Engineer: Which surface of the target does the binder cover?

Analyst: A patch of helices and loops on a lysozyme-like domain-containing protein from Hypocreales, where acidic side chains mix with a few basic, aromatic and aliphatic ones.

Engineer: The target sequence is MRFASALAAVAALSCSPFAAAQDQQQQPQPKRDYAAIIKATFKDNEPCKPNQPDCRSPAQAAPFLEKSFRDYGLTCPAEQAAVLAVIALESGEFHYKRNMFPPPGKPGQGTVNMQSPLYNLRYAKSIPALAAQVANVTEEMISGLPAVELNRILALVQVDDYNFGSGSWFMATQCPKSVRNVLRKNPEQGWYEYNSKCVGVPGDVSTRLEYWTRAKAAFQLK

The starting minibinder, 63 residues long, is MKASPEVKRLVKHYRRQMSRSPNAKPFEEELMDLYENGDFSSDEERKAAMAALAEKFERLDAE

Here is the predicted structure of the unmutated complex.
């Protein structure tokens, strides 16, 4: 038990003052209420309607998002907040898992992280249960694939476990390692580096900052 | 005239769509100016202006 708990405690101590303070609460360790964190991060919190089959509420998404943080080793609250802030915006607060705008949409772009078809191919190849289904597709082929094939690959990673795992996979495997190091030491600077060096966008766009500000508060970061 | 719920939803879609653009900041500034301060006689006129702005910035991103 010590090494599994020590790994979590070491990551918490290296990431934020709140992680260090929570290490003082030895047993039982408090669990984060990720449903509440997601709800606090969302601006609008529009409920899912019956005609929105892609929509997931904070309560529905929470167990999958939490599992993805464990699976990809995102143990620092700043890493989790940055992932959540981006996917909250990109998915319309978990209402969409495919880019349909402008109509008819952008084939193969999706998950709540709104990853390009190239990243969704890499993601599918990284998942043992899916890898055989994309084995004959190469990254060089992506620009020439018909929309139906791009959307087939996207559909493989749209089930809840993979959909809500996509942001964590992206941060852990597709970003420069320095981004996570900066996030752990200085969440504010790490946010801008995550957006500029990994997502490929300006992190100071007001709608992105709205979600980042709310995610920081929900995770009790400065 | 005040923006309808439909126009408000459309503004969110444009902000989200363009948030990945290298031109996201100037787009957002112009979009919010049109949305909040534009002198439109109808929802249709406002929607057309917002769509034209989005098309302008999509062309800029493609170049």
């Amino acid at each position: 038990m010590r090494f599994a708990s020590a790994l979590a405690a070491v990551a918490a101590l290296s990431c934020s003052p709140f992680a260090a303070a929570q290490d003082q609460q030895q047993q039982p360790q408090p669990k984060r209420d990720y449903a509440a964190i997601i709800k606090a991060t969302f601006k609008d919190n529009e409920p899912c309607k019956p005609n929105q089959p892609d929509c997931r509420s904070p309560a529905q998404a929470a167990p999958f998002l939490e599992k993805s943080f464990r699976d990809y080793g995102l143990t620092c609250p700043a890493e989790q907040a940055a992932v959540l802030a981006v996917i909250a915006l990109e998915s319309g607060e978990f209402h969409y898992k495919r880019n349909m705008f402008p109509p008819p949409g952008k084939p193969g772009q999706g998950t709540v992280n709104m990853q390009s078809p190239l990243y969704n191919l890499r993601y599918a190849k990284s998942i043992p249960a899916l890898a055989a289904q994309v084995a004959n597709v190469t990254e060089e082929m992506i620009s020439g694939l018909p929309a139906v094939e791009l959307n087939r690959i996207l559909a493989l990673v749209q089930v809840d476990d993979y959909n809500f795992g996509s942001g964590s996979w992206f941060m852990a495997t597709q970003c420069p390692k320095s981004v996570r190091n900066v996030l752990r030491k200085n969440p504010e600077q790490g946010w801008y580096e995550y957006n500029s060096k990994c997502v490929g966008v300006p992190g100071d766009v007001s709608t992105r900052l709205e979600y980042w500000t709310r995610a920081k508060a929900a995770f009790q970061l400065k | 005239m005040k923006a309808s719920p439909e126009v408000k939803r459309l503004v969110k879609h444009y902000r989200r769509q363009m948030s990945r653009s290298p031109n996201a900041k100037p787009f957002e500034e112009e979009l919010m100016d049109l949305y909040e301060n534009g002198d439109f006689s109808s929802d249709e006129e406002r929607k057309a202006a917002m769509a034209a702005l989005a098309e302008k910035f999509e062309r800029l991103d493609a170049e």

How do they meet?

Analyst: Every structure and binding change here is computed, not measured. The binder's first helix lies against the target's Glu90, Tyr96 and Phe101, with salt bridges to Asp44, Glu90 and Glu210. Its second helix covers target residues Asp204 through Thr207. Each design is compared with its parent, the best so far.

Engineer: What happens with tyrosine in place of His13, glutamate in place of Tyr14, proline in place of Arg20 and leucine in place of Glu28?

Analyst: Computed binding goes down sharply, with no reliable placement of the binder. In the parent, Arg20 pairs with target Glu90, and Glu28 hydrogen-bonds to target Ser206 and Thr207. Proline and leucine side chains can do neither, though no single mutation can be blamed.

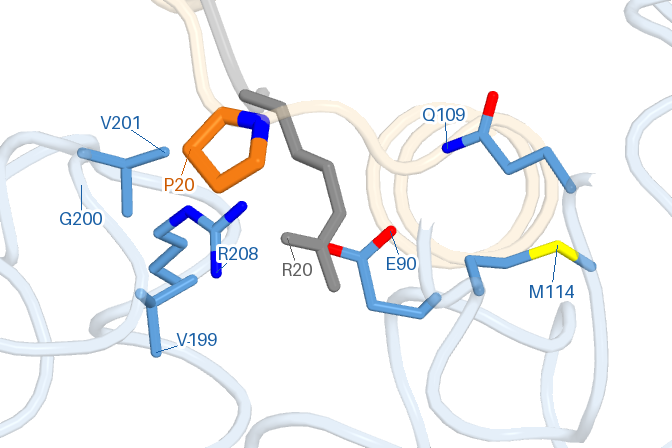
Proline in place of Arg20, overlaid on the parent's pose, with the old side chain gray, the new one orange and target residues, including Glu90 and Arg208, blue. Each close-up shows one of several predicted models, with close polar atoms joined by dashes; a bond that most other predictions lack is treated as absent in the text.

Engineer: And valine in place of Glu28 alone, on the second helix?

Analyst: It scores far below the parent, and its pose is uncertain. Glutamate accepts hydrogen bonds from the target's backbone at Ser206 and Thr207. Valine's side chain cannot, which probably contributes.

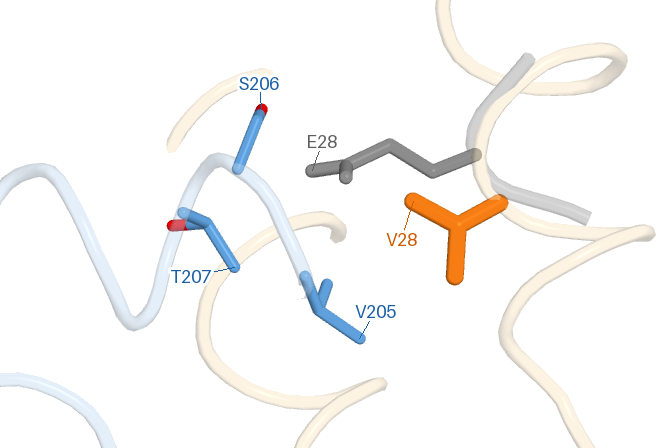
Valine in place of Glu28, overlaid on the parent's pose beside target Val205, Ser206 and Thr207.

Engineer: Aspartate in place of His13, on the first helix?

Analyst: This is predicted to bind better and becomes the parent. Histidine rests against target Tyr96 and Phe101, whereas aspartate has no lasting partner, so the contacts don't explain the gain.

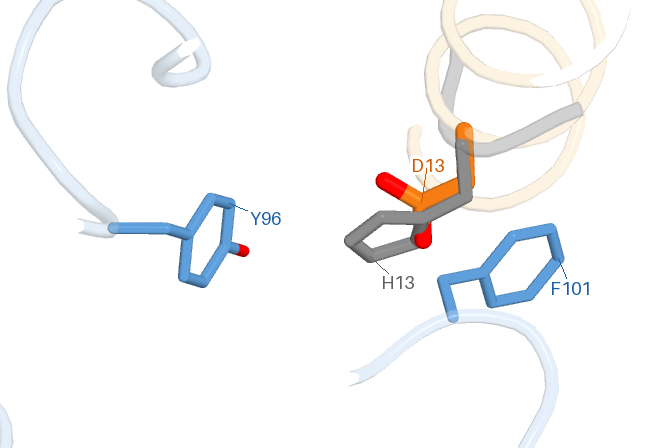
Aspartate in place of His13, with target Tyr96 and Phe101.

Engineer: What about aspartate in place of Glu28?

Analyst: It is predicted to be strongly deleterious, leaving no trustworthy pose. The parent's glutamate hydrogen-bonds to target Ser206. Aspartate keeps the charge but is one carbon shorter, so reach may matter in this parent.

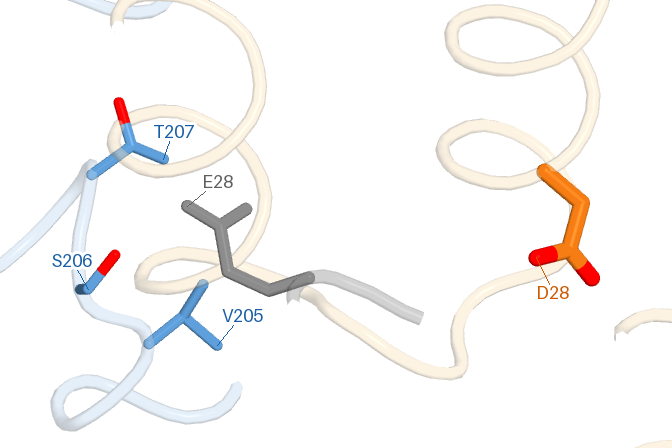
Aspartate in place of Glu28, overlaid on the parent's pose near target Ser206 and Thr207.

Engineer: Arginine in place of Lys12, lysine in place of Gln17, arginine in place of Pro22 and lysine in place of Met32?

Analyst: The design scores far below the parent and cannot be placed with confidence. Beforehand, Lys12 pairs with target Asp44, and Gln17 lies against target Phe101 and hydrogen-bonds to its backbone. Pro22, in a loop, and Met32, on the second helix, lack steady target contacts but might support the fold. The cause stays unresolved.

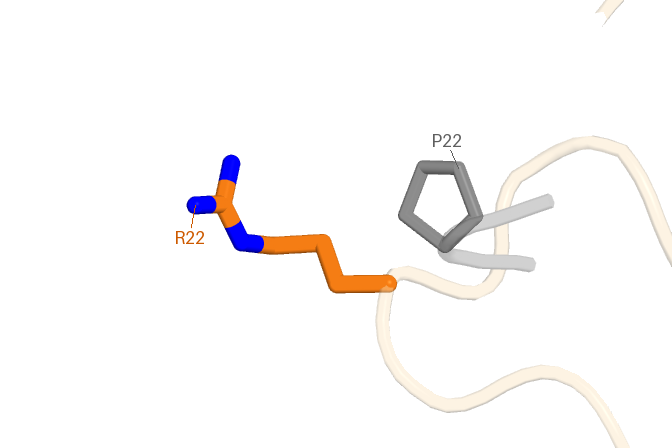
Arginine in place of Pro22, overlaid on the parent's pose, with no target residue near enough to draw.

Engineer: How about leucine in place of Asp13, glycine in place of Tyr14, methionine in place of Arg20 and glutamate in place of Lys25?

Analyst: It is predicted to bind much more weakly, in no clear orientation. The parent's Tyr14 leans on target Phe101, while Arg20 and Lys25 form salt bridges to target Glu90 and Asp204. Losing the ring and both positive charges plausibly hurts, and glycine tends to loosen helices.

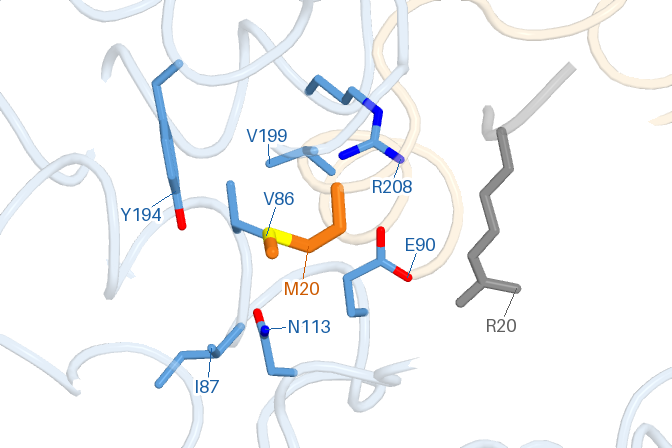
Methionine in place of Arg20, overlaid on the parent's pose near target Glu90 and Arg208.

Engineer: Tyrosine in place of Arg16, on the first helix?

Analyst: Computed binding goes down steeply, and the pose becomes doubtful. Arginine fits against target Leu89 and Tyr96. A rigid, neutral ring may not suit the space that this flexible, charged chain occupies.

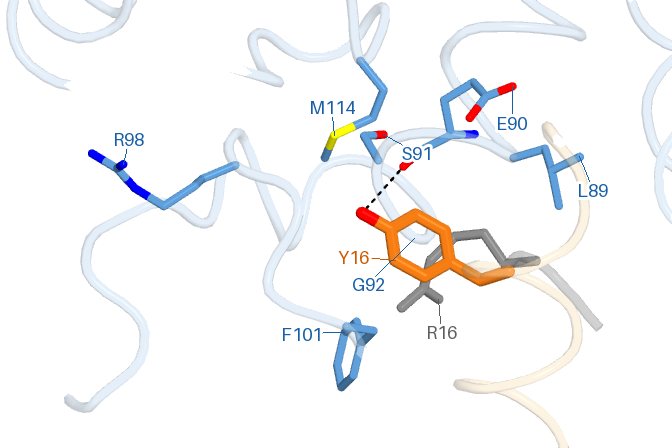
Tyrosine in place of Arg16, with target Leu89, Glu90 and Phe101.

Engineer: Leucine in place of Ser21, in the loop, with valine in place of Ala54, on the third helix?

Analyst: The pair scores above the parent, and both carry forward. Leucine, like serine, only grazes target Pro202, and position 54 has no steady target contact either way. The binder's Glu28 gains packing against target Ser206, so the benefit may be indirect.

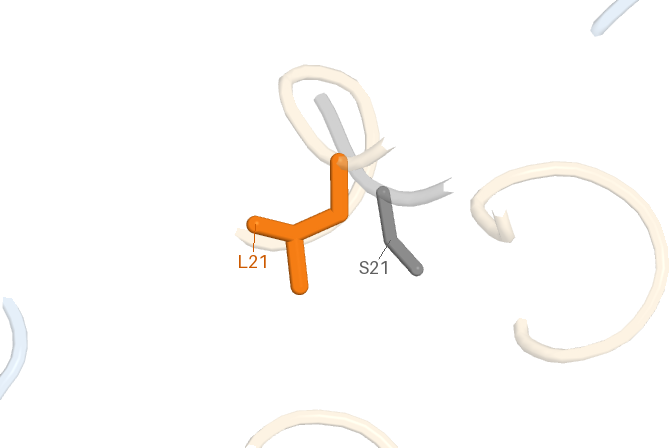
Leucine in place of Ser21, with no target residue near enough to draw.

Engineer: Histidine in place of Tyr14, glutamine in place of Arg16, arginine in place of Met18 and arginine in place of Glu28?

Analyst: This is predicted to bind far worse, without a dependable pose. In the parent, Tyr14 touches target Phe101, Arg16 touches target Leu89, Gly92 and Tyr96, and Met18 has no steady partner. An arginine side chain cannot accept Glu28's hydrogen bonds from the target backbone, one possible cause among several.

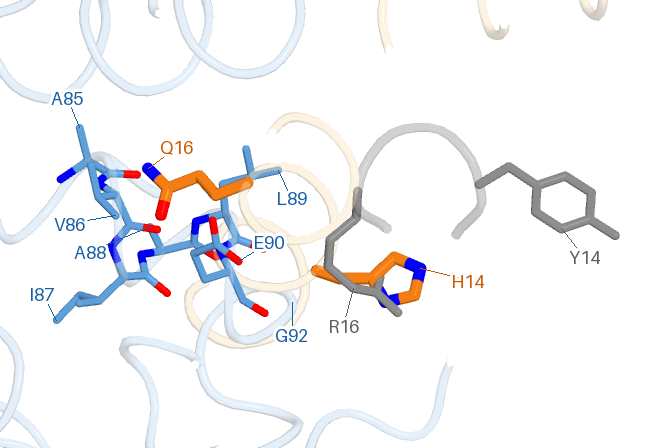
Histidine in place of Tyr14 and glutamine in place of Arg16, overlaid on the parent's pose near target Leu89, Glu90 and Gly92.

Engineer: What of threonine in place of Ser19 and lysine in place of Pro22?

Analyst: Together they score far below the parent. Ser19, on the first helix, hydrogen-bonds to target Arg208 through both backbone and side chain. Threonine keeps the side-chain bond and presses against target Leu89 and Arg208, but loses the backbone bond. Lysine loses proline's light touch on target Pro202. Crowding or a looser loop could be responsible.

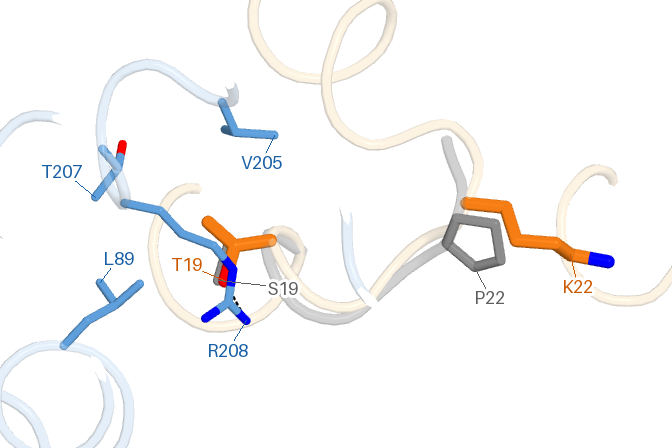
Threonine in place of Ser19 and lysine in place of Pro22, with target Leu89 and Arg208.

Engineer: Glutamine in place of Leu10, arginine in place of Lys12, aspartate in place of Glu28 and lysine in place of Arg59?

Analyst: Computed binding goes up, and all four join the parent. Arg12 keeps lysine's salt bridges to target Asp44 and Glu46 and adds packing against Asp44. Asp28 gives up target Ser206 but still bonds to the backbone of Thr207, nestling against it and Val205. Positions 10 and 59 have no steady target contact before or after. Aspartate at 28 scores poorly alone in an earlier parent, so its effect seems to depend on context, and no one mutation earns the credit.

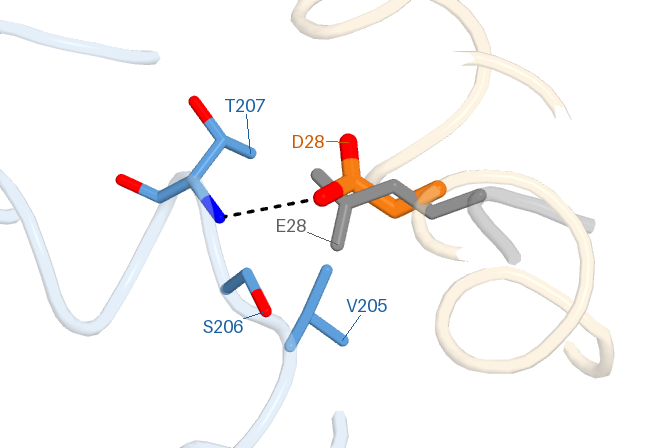
Aspartate in place of Glu28, with target Val205, Ser206 and Thr207.

Engineer: Leucine in place of Asp13, tyrosine in place of Gln17, glutamate in place of Ser19 and tyrosine in place of Asp28?

Analyst: The set is predicted to be highly deleterious, and no convincing pose emerges. The parent's Asp13 brushes target Tyr96, and Gln17 rests on target Phe101. Ser19 and Asp28 hydrogen-bond to target Arg208 and Thr207, where larger replacements may not fit.

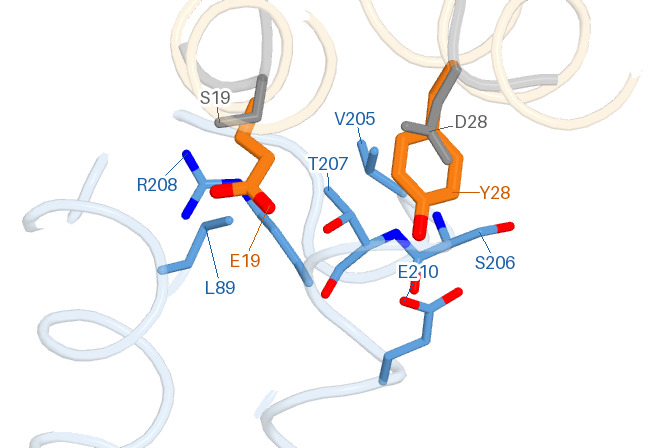
Glutamate in place of Ser19 and tyrosine in place of Asp28, overlaid on the parent's pose near target Thr207 and Arg208.

Engineer: Glutamate in place of Arg20, with valine in place of Lys25?

Analyst: That is predicted to bind far more weakly, with its placement unresolved. Arg20 pairs with target Glu90, hydrogen-bonds to its backbone and to Asn99, and lies against Met114. Glutamate would probably repel Glu90, while valine cannot keep Lys25's salt bridge to target Asp204.

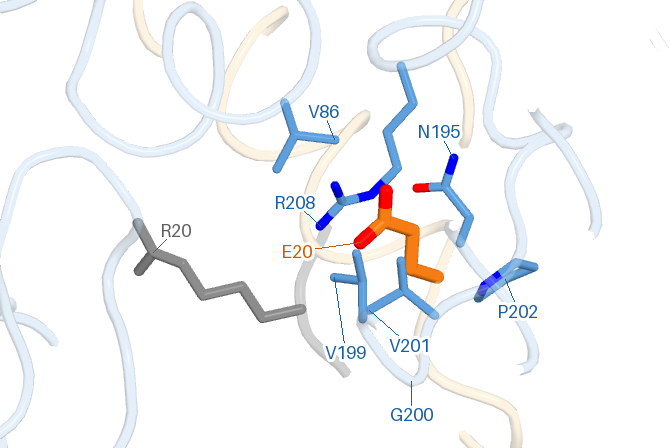
Glutamate in place of Arg20, overlaid on the parent's pose near target Val201 and Arg208.

Engineer: Isoleucine in place of Gln17 and tyrosine in place of Asp28?

Analyst: The design scores far below the parent, with an unreliable pose. It replaces Gln17's contact with target Phe101 and Asp28's bond to the backbone of target Thr207. Losing the carboxylate is a likely factor, though isoleucine may contribute.

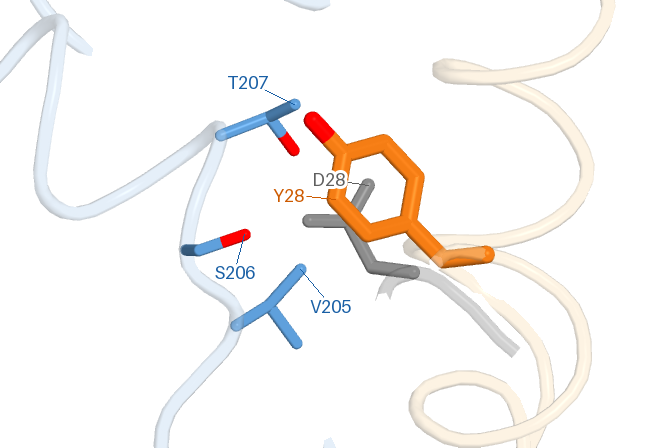
Tyrosine in place of Asp28, with target Val205, Ser206 and Thr207.

Engineer: Histidine in place of Arg12, lysine in place of Arg16, threonine in place of Ala24 and glutamate in place of Lys25?

Analyst: Computed binding goes down, and the binder shifts. Position 12 leaves target Asp44 and Glu46 for the region around Glu90 and Tyr96. Position 16 keeps target Glu90 but trades Leu89 and Tyr96 for Asn99. Thr24 only skims target Val205, where alanine packs, and position 25 moves from target Asp204 to Ser206. The binder's Arg15 also loses target Glu210. The new contacts apparently fail to offset the lost salt bridges.

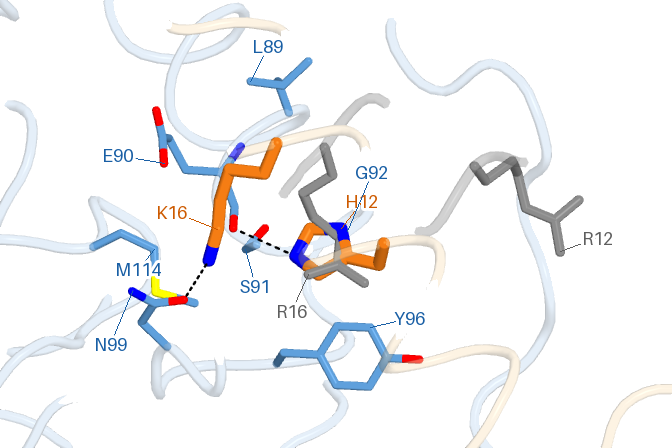
Lysine in place of Arg16 and histidine in place of Arg12, with target Glu90, Tyr96 and Asn99.

Engineer: And tyrosine in place of Arg12 alone?

Analyst: It is predicted to bind worse. Tyrosine still touches target Asp44 but forfeits the salt bridges to Asp44 and Glu46, suggesting that charge matters beside this acidic loop.

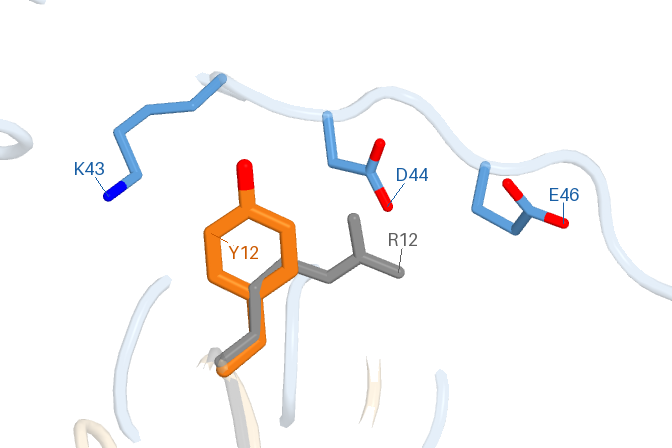
Tyrosine in place of Arg12, with target Lys43, Asp44 and Glu46.

Engineer: Which design is best overall?

Analyst: The one carrying Gln10, Arg12, Asp13, Leu21, Asp28, Val54 and Lys59. It scores far above the start, with a confidently predicted interface. Its sequence is MKASPEVKRQVRDYRRQMSRLPNAKPFDEELMDLYENGDFSSDEERKAAMAALVEKFEKLDAE

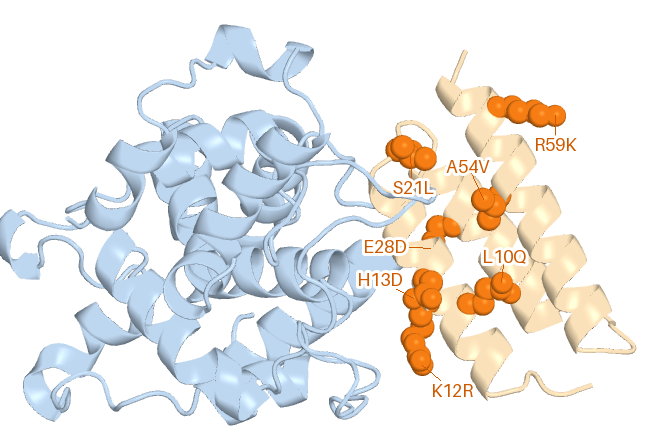
The whole final complex, with the target pale blue, the binder pale orange and side chains that differ from the start as orange spheres.

Engineer: So what does this target want from a binder?

Analyst: The predictions favor positive side chains facing its acids: Arg12 at target Asp44 and Glu46, Arg15 at target Glu210, Arg20 at target Glu90, and Lys25 at target Asp204. They favor Arg16 along target Leu89 and Tyr96, and a carboxylate at position 28 against the backbone near target Thr207, with the suitable length depending on context.

The preferred interface also keeps a small, polar Ser19 at target Arg208, Gln17 and Met18 against target Phe101, and Ala24 against target Val205, though no single mutation tests these. The predictions argue against tyrosine at 12 or 16, against losing the acid at 28 and, from combined mutations only, against removing or reversing the positive charges at 20 and 25.